Q: HPr, the phosphocarrier protein from Bacillota, presents greasy helical side chains beside a histidine loop and an acidic edge. How can an antibody Fv cover the nonpolar surface while satisfying the charges around it?

The target is: MVEFTTTVGFEEGLHARPAAELVKVCQKALADIKIIKDDLEVNPKSILGILTLGAAHGDKIRILVNGSDENDVAKNLKAFFNK

The starting Fv is: VH: QVQLPESGPRLVKPSETLSLTCSVSGELNSPDTDKWTWIRQHPGKGLEWIGNINKSGKARYSPSLKTRLTISIDTSKNQFYLRLNSATAADTAVYYCARRALFILDEDDLVFIMDVWGQGTTVTVSS VL: DIVMTQSPLSLPVTPGEPASISCRSSQSDEYDYLSLLLDWYLQKPGQSPQLLIYLLSKRASGVPDRFSGSGSGTYFTLKISRVEAEDVGVYYCMQFFGYLLTFGQGTKVEIK

Computed backbone of the complex, before any changes:
Amino acid sequence: MVEFTTTVGFEEGLHARPAAELVKVCQKALADIKIIKDDLEVNPKSILGILTLGAAHGDKIRILVNGSDENDVAKNLKAFFNK
Amino acid sequence: QVQLPESGPRLVKPSETLSLTCSVSGELNSPDTDKWTWIRQHPGKGLEWIGNINKSGKARYSPSLKTRLTISIDTSKNQFYLRLNSATAADTAVYYCARRALFILDEDDLVFIMDVWGQGTTVTVSS
Amino acid sequence: DIVMTQSPLSLPVTPGEPASISCRSSQSDEYDYLSLLLDWYLQKPGQSPQLLIYLLSKRASGVPDRFSGSGSGTYFTLKISRVEAEDVGVYYCMQFFGYLLTFGQGTKVEIK
């Protein structure tokens, strides 16, 4: 399992284009993924999960990746949030 | 079962601080995901979201009120609070507290809904 | 900033007839995700608001099936198939975006 913390750098937060891109990155993964903000845990393979998280610009989030491709998925997610 | 009575002064003078309390009957030890919410309704007008706070003290504010607004919570008293500085006549309204709770639709789908509302308390800002 | 615009603002009705209320959002996205984040509330006379519809079209617990919600993009509709006297009050749409909740100005439904 890979766990890391990152900051949402998108001005619109995890809505609109960033949300659409995030769900696509996550849906390609074989691993299970959880995103955690303020004790709320969501499955980012669901667009409703991402939107309900309500992550805004500057929010800190924790990401948990568990599965056979967890290292590649974590690398891709770190790159996604560093844009 | 959960009730959210609002309390505080009904009359506030201009430039003073509007202060309200929402008392949560039952448990404020509900999930940390619950959002304890303030909403107001101006005379003859609609609803306006003011802000919310979670159990850990993380608050979010309406941009139009942010510079004057503080929302806080005291879990030991099962209460959360509204403070609105520099009150004006435009702040005259009925003030509601509400719970925005996480509702689970199925294994992966979650939504917040405002499922419990207080009775509302009228605050008048006048000389 | 999202602005929610309701129409009509006043809707006189006769019991037994259908009623329709519209809500327009100033915000859209190319993926139409915002349409999912639409709720309807009813404030009956002398009462606090109560949830009627969430997630665009889902009825809250205890809400009769004469109420239905629909829409897409920036245009949303609440329909009452047969208005009953107990349905009078002010109806509000609300949209959630980020951490912001934005209500429409309300539609007052009353018996004519």

A: We can compare mutants with the reference, the best design so far. Every structure and change in binding here is predicted, not measured. Numbering is sequential along each chain; residues without a heavy-chain or light-chain label are the target's.

Q: What happens with heavy-chain D109A and light-chain Y31M?

A: The mutant scores far below the reference. Originally, the aspartate hydrogen-bonds to S46 and touches L48, while the tyrosine covers A16, R17 and A20. The mutant cannot be placed reliably, so its contacts are unknown.

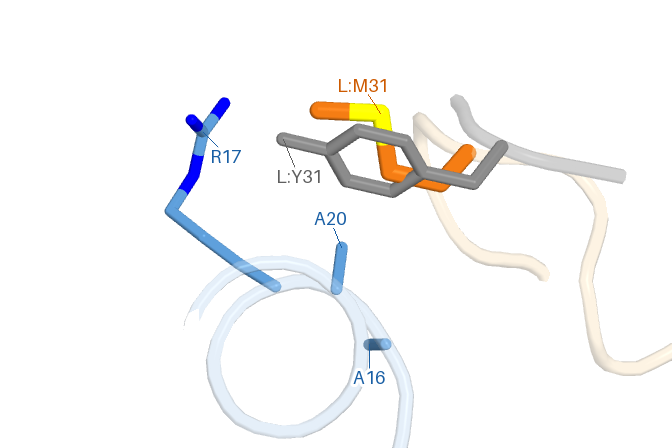
Light-chain Y31M near A16, R17 and A20, with the old side chain gray, the new one orange and target residues blue. In every panel, a dashed line is a polar contact in that particular model; the text goes by what most predictions agree on, which may be fewer bonds.

Q: And heavy-chain L110G with light-chain E30A?

A: This is a poorer predicted binder. Glycine keeps the backbone hydrogen bond to T52, but alanine forfeits the salt bridge to R17. Contacts with D38, L40 and N43 also disappear, perhaps because glycine loosens CDR-H3.

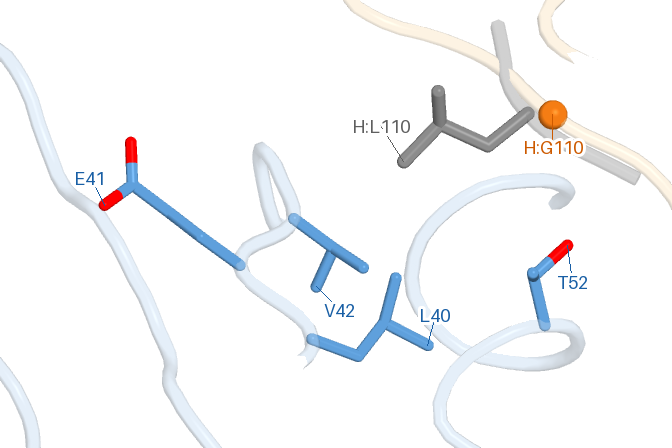
Heavy-chain L110G beside L40 and T52.

Q: Heavy-chain D108N and light-chain Y33F?

A: They outperform the reference by a wide margin in silico and are carried forward. Asparagine retains the hydrogen bond to N43 without the charge. Phenylalanine keeps A20, I47 and L51 and adds A16; this nonpolar patch plausibly prefers a ring without a hydroxyl. The R17 salt bridge goes, while heavy-chain K58 gains one to D59. Either mutation could be responsible.

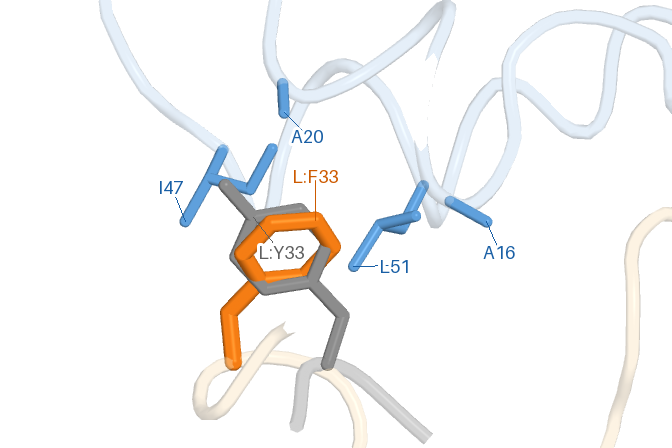
Light-chain Y33F among A16, A20, I47 and L51.

Q: What about heavy-chain N54L with light-chain Y31D?

A: The pair is expected to hurt. Leucine leans on D38, which asparagine only grazed, but aspartate keeps just A20 from the tyrosine's footprint. A short, charged side chain probably covers this helix poorly.

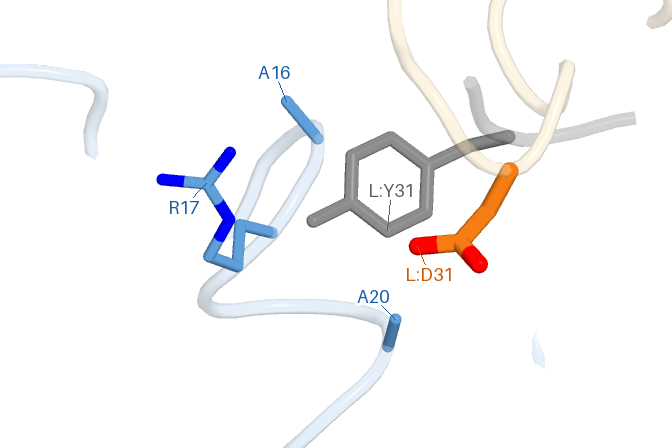
Light-chain Y31D facing A16, R17 and A20.

Q: Suppose heavy-chain N54H accompanies light-chain G98R?

A: That scores below the reference. Histidine hydrogen-bonds to the D38 backbone. Arginine, replacing a glycine that skimmed H15 and G54, reaches the backbone of E11 and E12. Heavy-chain L110 stops resting against T52, but the contacts do not clearly explain the decline.

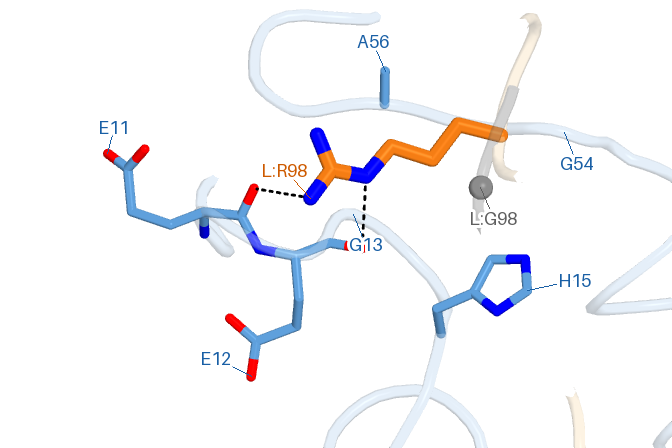
Light-chain G98R near E11, E12 and H15.

Q: How do heavy-chain T33D and light-chain L37F fare?

A: They make a much poorer predicted binder. Aspartate keeps threonine's contact with L40 but loses D39, whose charge may repel it. Phenylalanine touches L48 as well as the leucine's L51, yet its bulk may displace neighbors: light-chain L34 leaves H15.

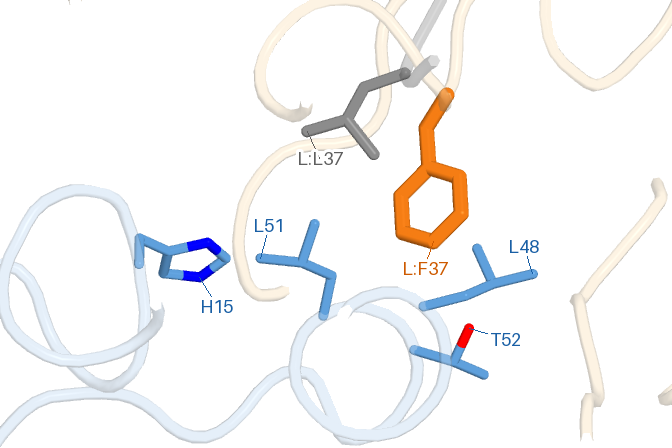
Light-chain L37F beside L48 and L51.

Q: And light-chain L37F paired with light-chain Y31W?

A: This underperforms heavily in silico. Tryptophan covers the same A16, R17 and A20 as tyrosine, and phenylalanine again adds L48. Light-chain L34 loses H15, and light-chain Y99 loses A56. Crowding is plausible, though neither larger ring is tested alone.

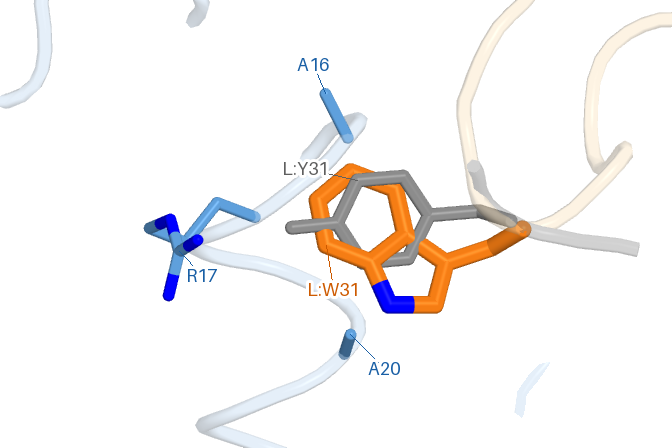
Light-chain Y31W against A16, R17 and A20.

Q: What follows from light-chain Y31V and light-chain F97K?

A: They are expected to hurt considerably. Valine reaches only A16, giving up R17 and A20. Lysine keeps H15 but drops the phenylalanine's contact with E12, and heavy-chain K58 loses its salt bridges. Losing broad aromatic surfaces probably weakens the fit.

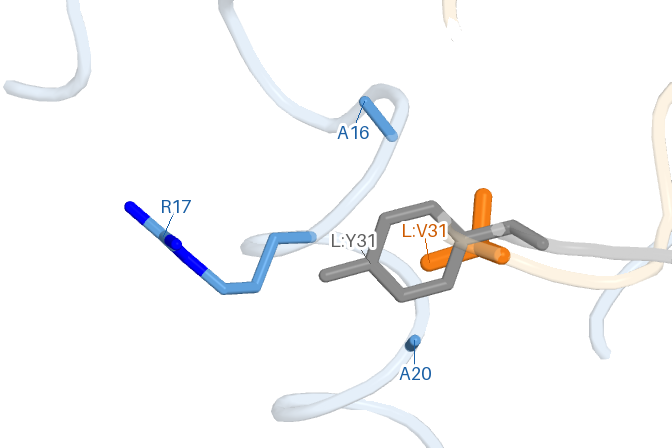
Light-chain Y31V opposite A16, R17 and A20.

Q: Light-chain F33Y with light-chain F97S?

A: The mutant scores well below the reference. The restored tyrosine loses A16, while serine abandons E12 and hardly reaches H15. The R17 salt bridge returns, but evidently does not make up for the thinner nonpolar coverage and other losses.

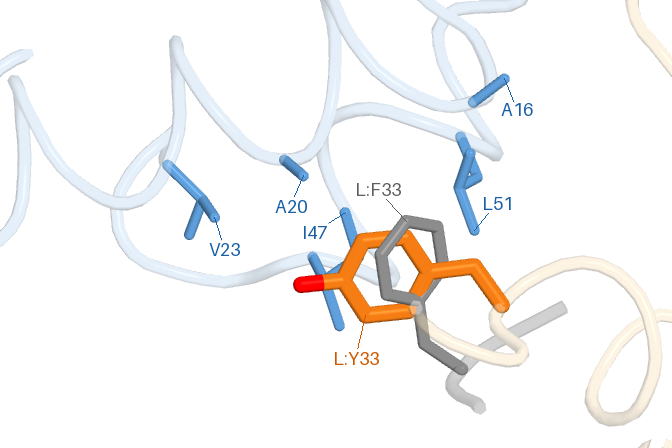
Light-chain F33Y near A16, A20, I47 and L51.

Q: What do heavy-chain R60Y and heavy-chain R100D do?

A: Together they underperform in silico. Arginine at heavy-chain 60 pairs with D59 but sits near the like-charged K37; tyrosine hydrogen-bonds to both. Heavy-chain 100 has no stable target contact either way, so its charge reversal might act through CDR-H3 shape. Heavy-chain K58 also loses its bridge to D38.

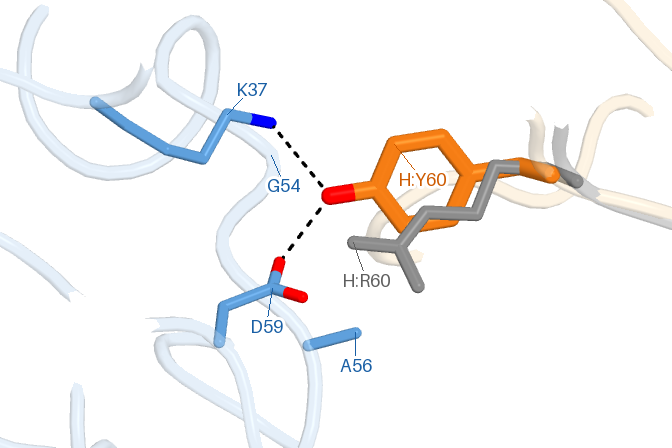
Heavy-chain R60Y beside K37 and D59.

Q: How about heavy-chain L110I and light-chain L34F?

A: Predicted binding is far poorer. Isoleucine preserves leucine's hold on T52 and adds L40, while phenylalanine extends from H15 to A16. Heavy-chain K58 loses its bridge to D59, but the contacts leave so large a drop unexplained.

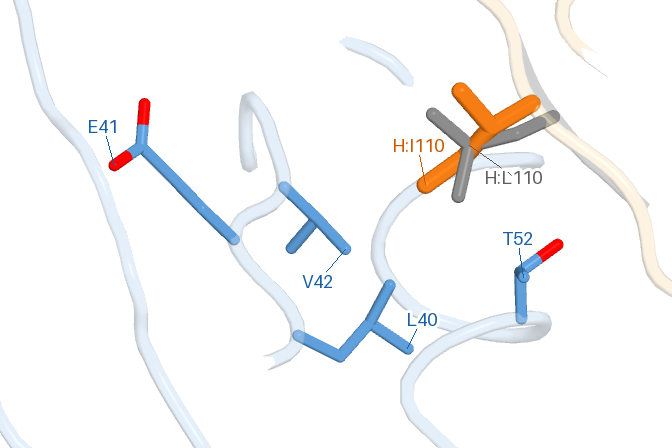
Heavy-chain L110I near L40 and T52.

Q: Heavy-chain T33P together with heavy-chain L105K?

A: These are expected to hurt badly. Proline keeps L40 but loses D39, and lysine gives up leucine's faint touch on L48. Heavy-chain N108 no longer hydrogen-bonds to N43. Proline's rigidity or the added charge may disturb the loops.

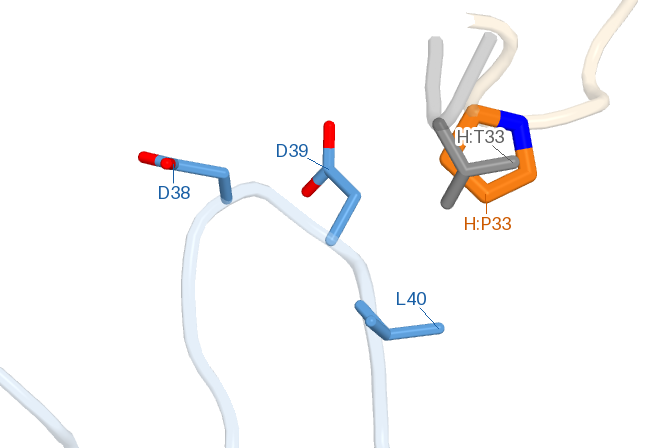
Heavy-chain T33P beside D39 and L40.

Q: What of light-chain L34Y and light-chain F96R?

A: They score below the reference. Tyrosine expands leucine's H15 contact to A16 and L51, hydrogen-bonding to H15 and the A16 backbone. Arginine swaps phenylalanine's packing against L51 for a hydrogen bond to that residue's backbone. Burying a charge there may cost more than the bonds repay.

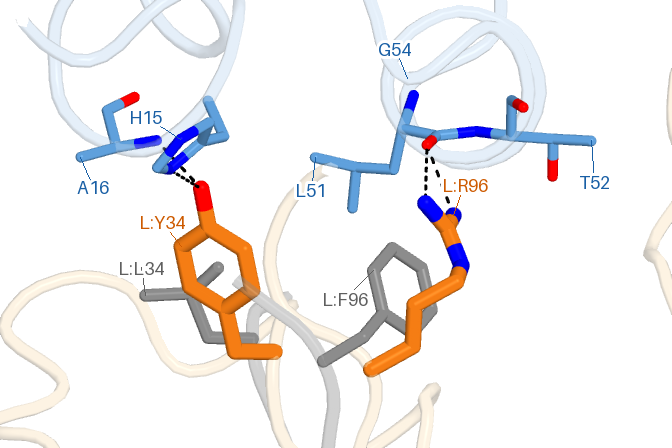
Light-chain L34Y and F96R around H15, A16 and L51.

Q: And heavy-chain T33K with light-chain S35A?

A: This is a better predicted binder and becomes the reference. Lysine keeps L40 and loses D39, while neither serine nor alanine steadily touches the target. Heavy-chain D32 is no longer close to the like-charged D39, but that also happens with aspartate or proline at heavy-chain 33, so it cannot suffice. Positive charge near the acidic edge may help, though no new salt bridge appears.

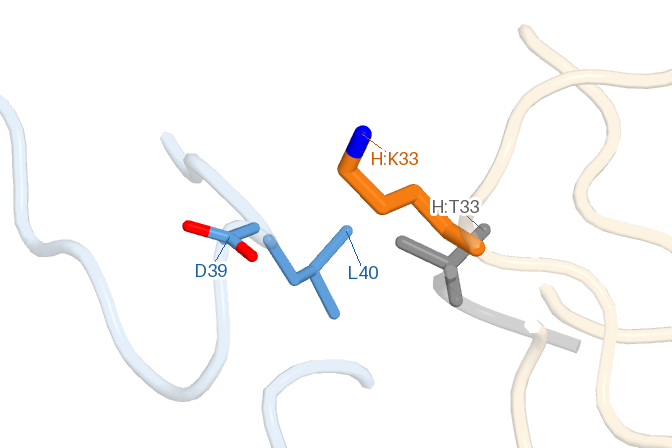
Heavy-chain T33K near D39 and L40.

Q: What comes of heavy-chain L102K and light-chain L55F?

A: The pair falls far below the reference in silico. Lysine scarcely reaches L40, where leucine offered a matching nonpolar surface. Phenylalanine merely preserves the L48 contact. Heavy-chain L110 loses its backbone hydrogen bond to T52, suggesting that CDR-H3 shifts.

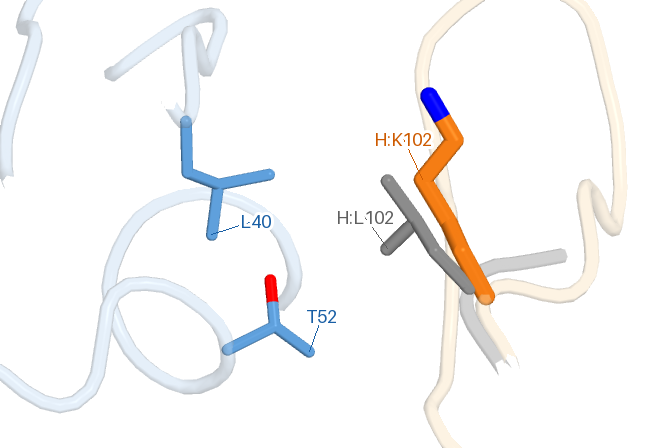
Heavy-chain L102K with L40 and T52.

Q: Heavy-chain L110N and light-chain G98N?

A: They are expected to hurt. The heavy-chain asparagine keeps the backbone bond to T52 but loses leucine's packing there. The light-chain asparagine bonds to H15 through its backbone, yet light-chain Q27 and L34 lose H15. Polar side chains may be poor trades here.

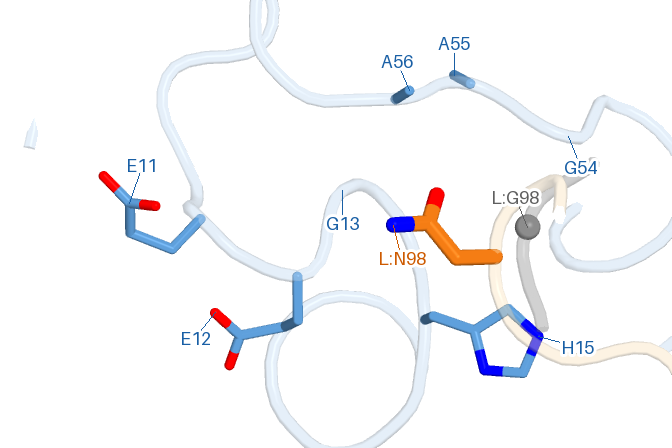
Light-chain G98N near H15, G54 and A56.

Q: And heavy-chain R60Y with light-chain G98L?

A: The combination outperforms the reference in silico and is kept. Tyrosine gives up the D59 bridge, avoids the repulsion from K37 and hydrogen-bonds to D38. Leucine lies against H15, G54 and A56, plausibly filling space that glycine leaves empty. The same tyrosine appears in an earlier losing pair, so its own contribution is unresolved.

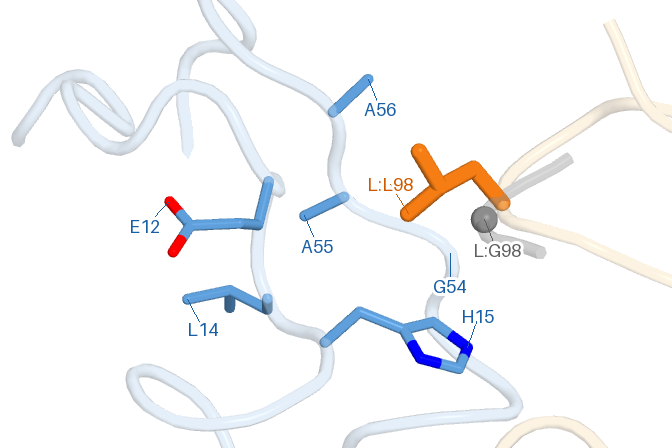
Light-chain G98L against H15, G54 and A56.

Q: Which design is best overall?

A: That last mutant, which scores far above the start and has a confidently predicted interface. It carries heavy-chain T33K, R60Y and D108N, plus light-chain Y33F, S35A and G98L.

Its sequence is: VH: QVQLPESGPRLVKPSETLSLTCSVSGELNSPDKDKWTWIRQHPGKGLEWIGNINKSGKAYYSPSLKTRLTISIDTSKNQFYLRLNSATAADTAVYYCARRALFILDENDLVFIMDVWGQGTTVTVSS VL: DIVMTQSPLSLPVTPGEPASISCRSSQSDEYDFLALLLDWYLQKPGQSPQLLIYLLSKRASGVPDRFSGSGSGTYFTLKISRVEAEDVGVYYCMQFFLYLLTFGQGTKVEIK

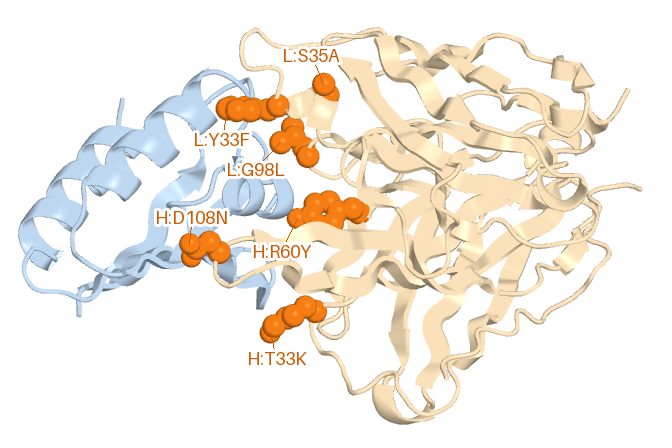
The final complex, with the target pale blue, the binder pale orange and side chains that differ from the start as orange spheres.

Q: What does this target want from a binder?

A: The predictions favor well-fitted nonpolar coverage, although paired mutations make individual preferences tentative. On the helices, that means light-chain Y31 over A16, R17 and A20, light-chain F33 against I47 and L51, and leucines at light-chain 37 and 55 beside L51 and L48. Around H15 and A56, they favor light-chain L34, F97, L98 and Y99.

Heavy-chain L102 and F112 cover L40, heavy-chain L110 supplies a backbone bond to T52, and heavy-chain D109 bonds to S46. The acidic D38 and D39 edge takes hydrogen bonds from heavy-chain N54, S56 and Y60, with lysine nearby.

The predictions discourage putting charges into the nonpolar contacts, shrinking light-chain Y31 or F97, and enlarging leucines that already fit. Extra contacts alone do not guarantee better predicted binding.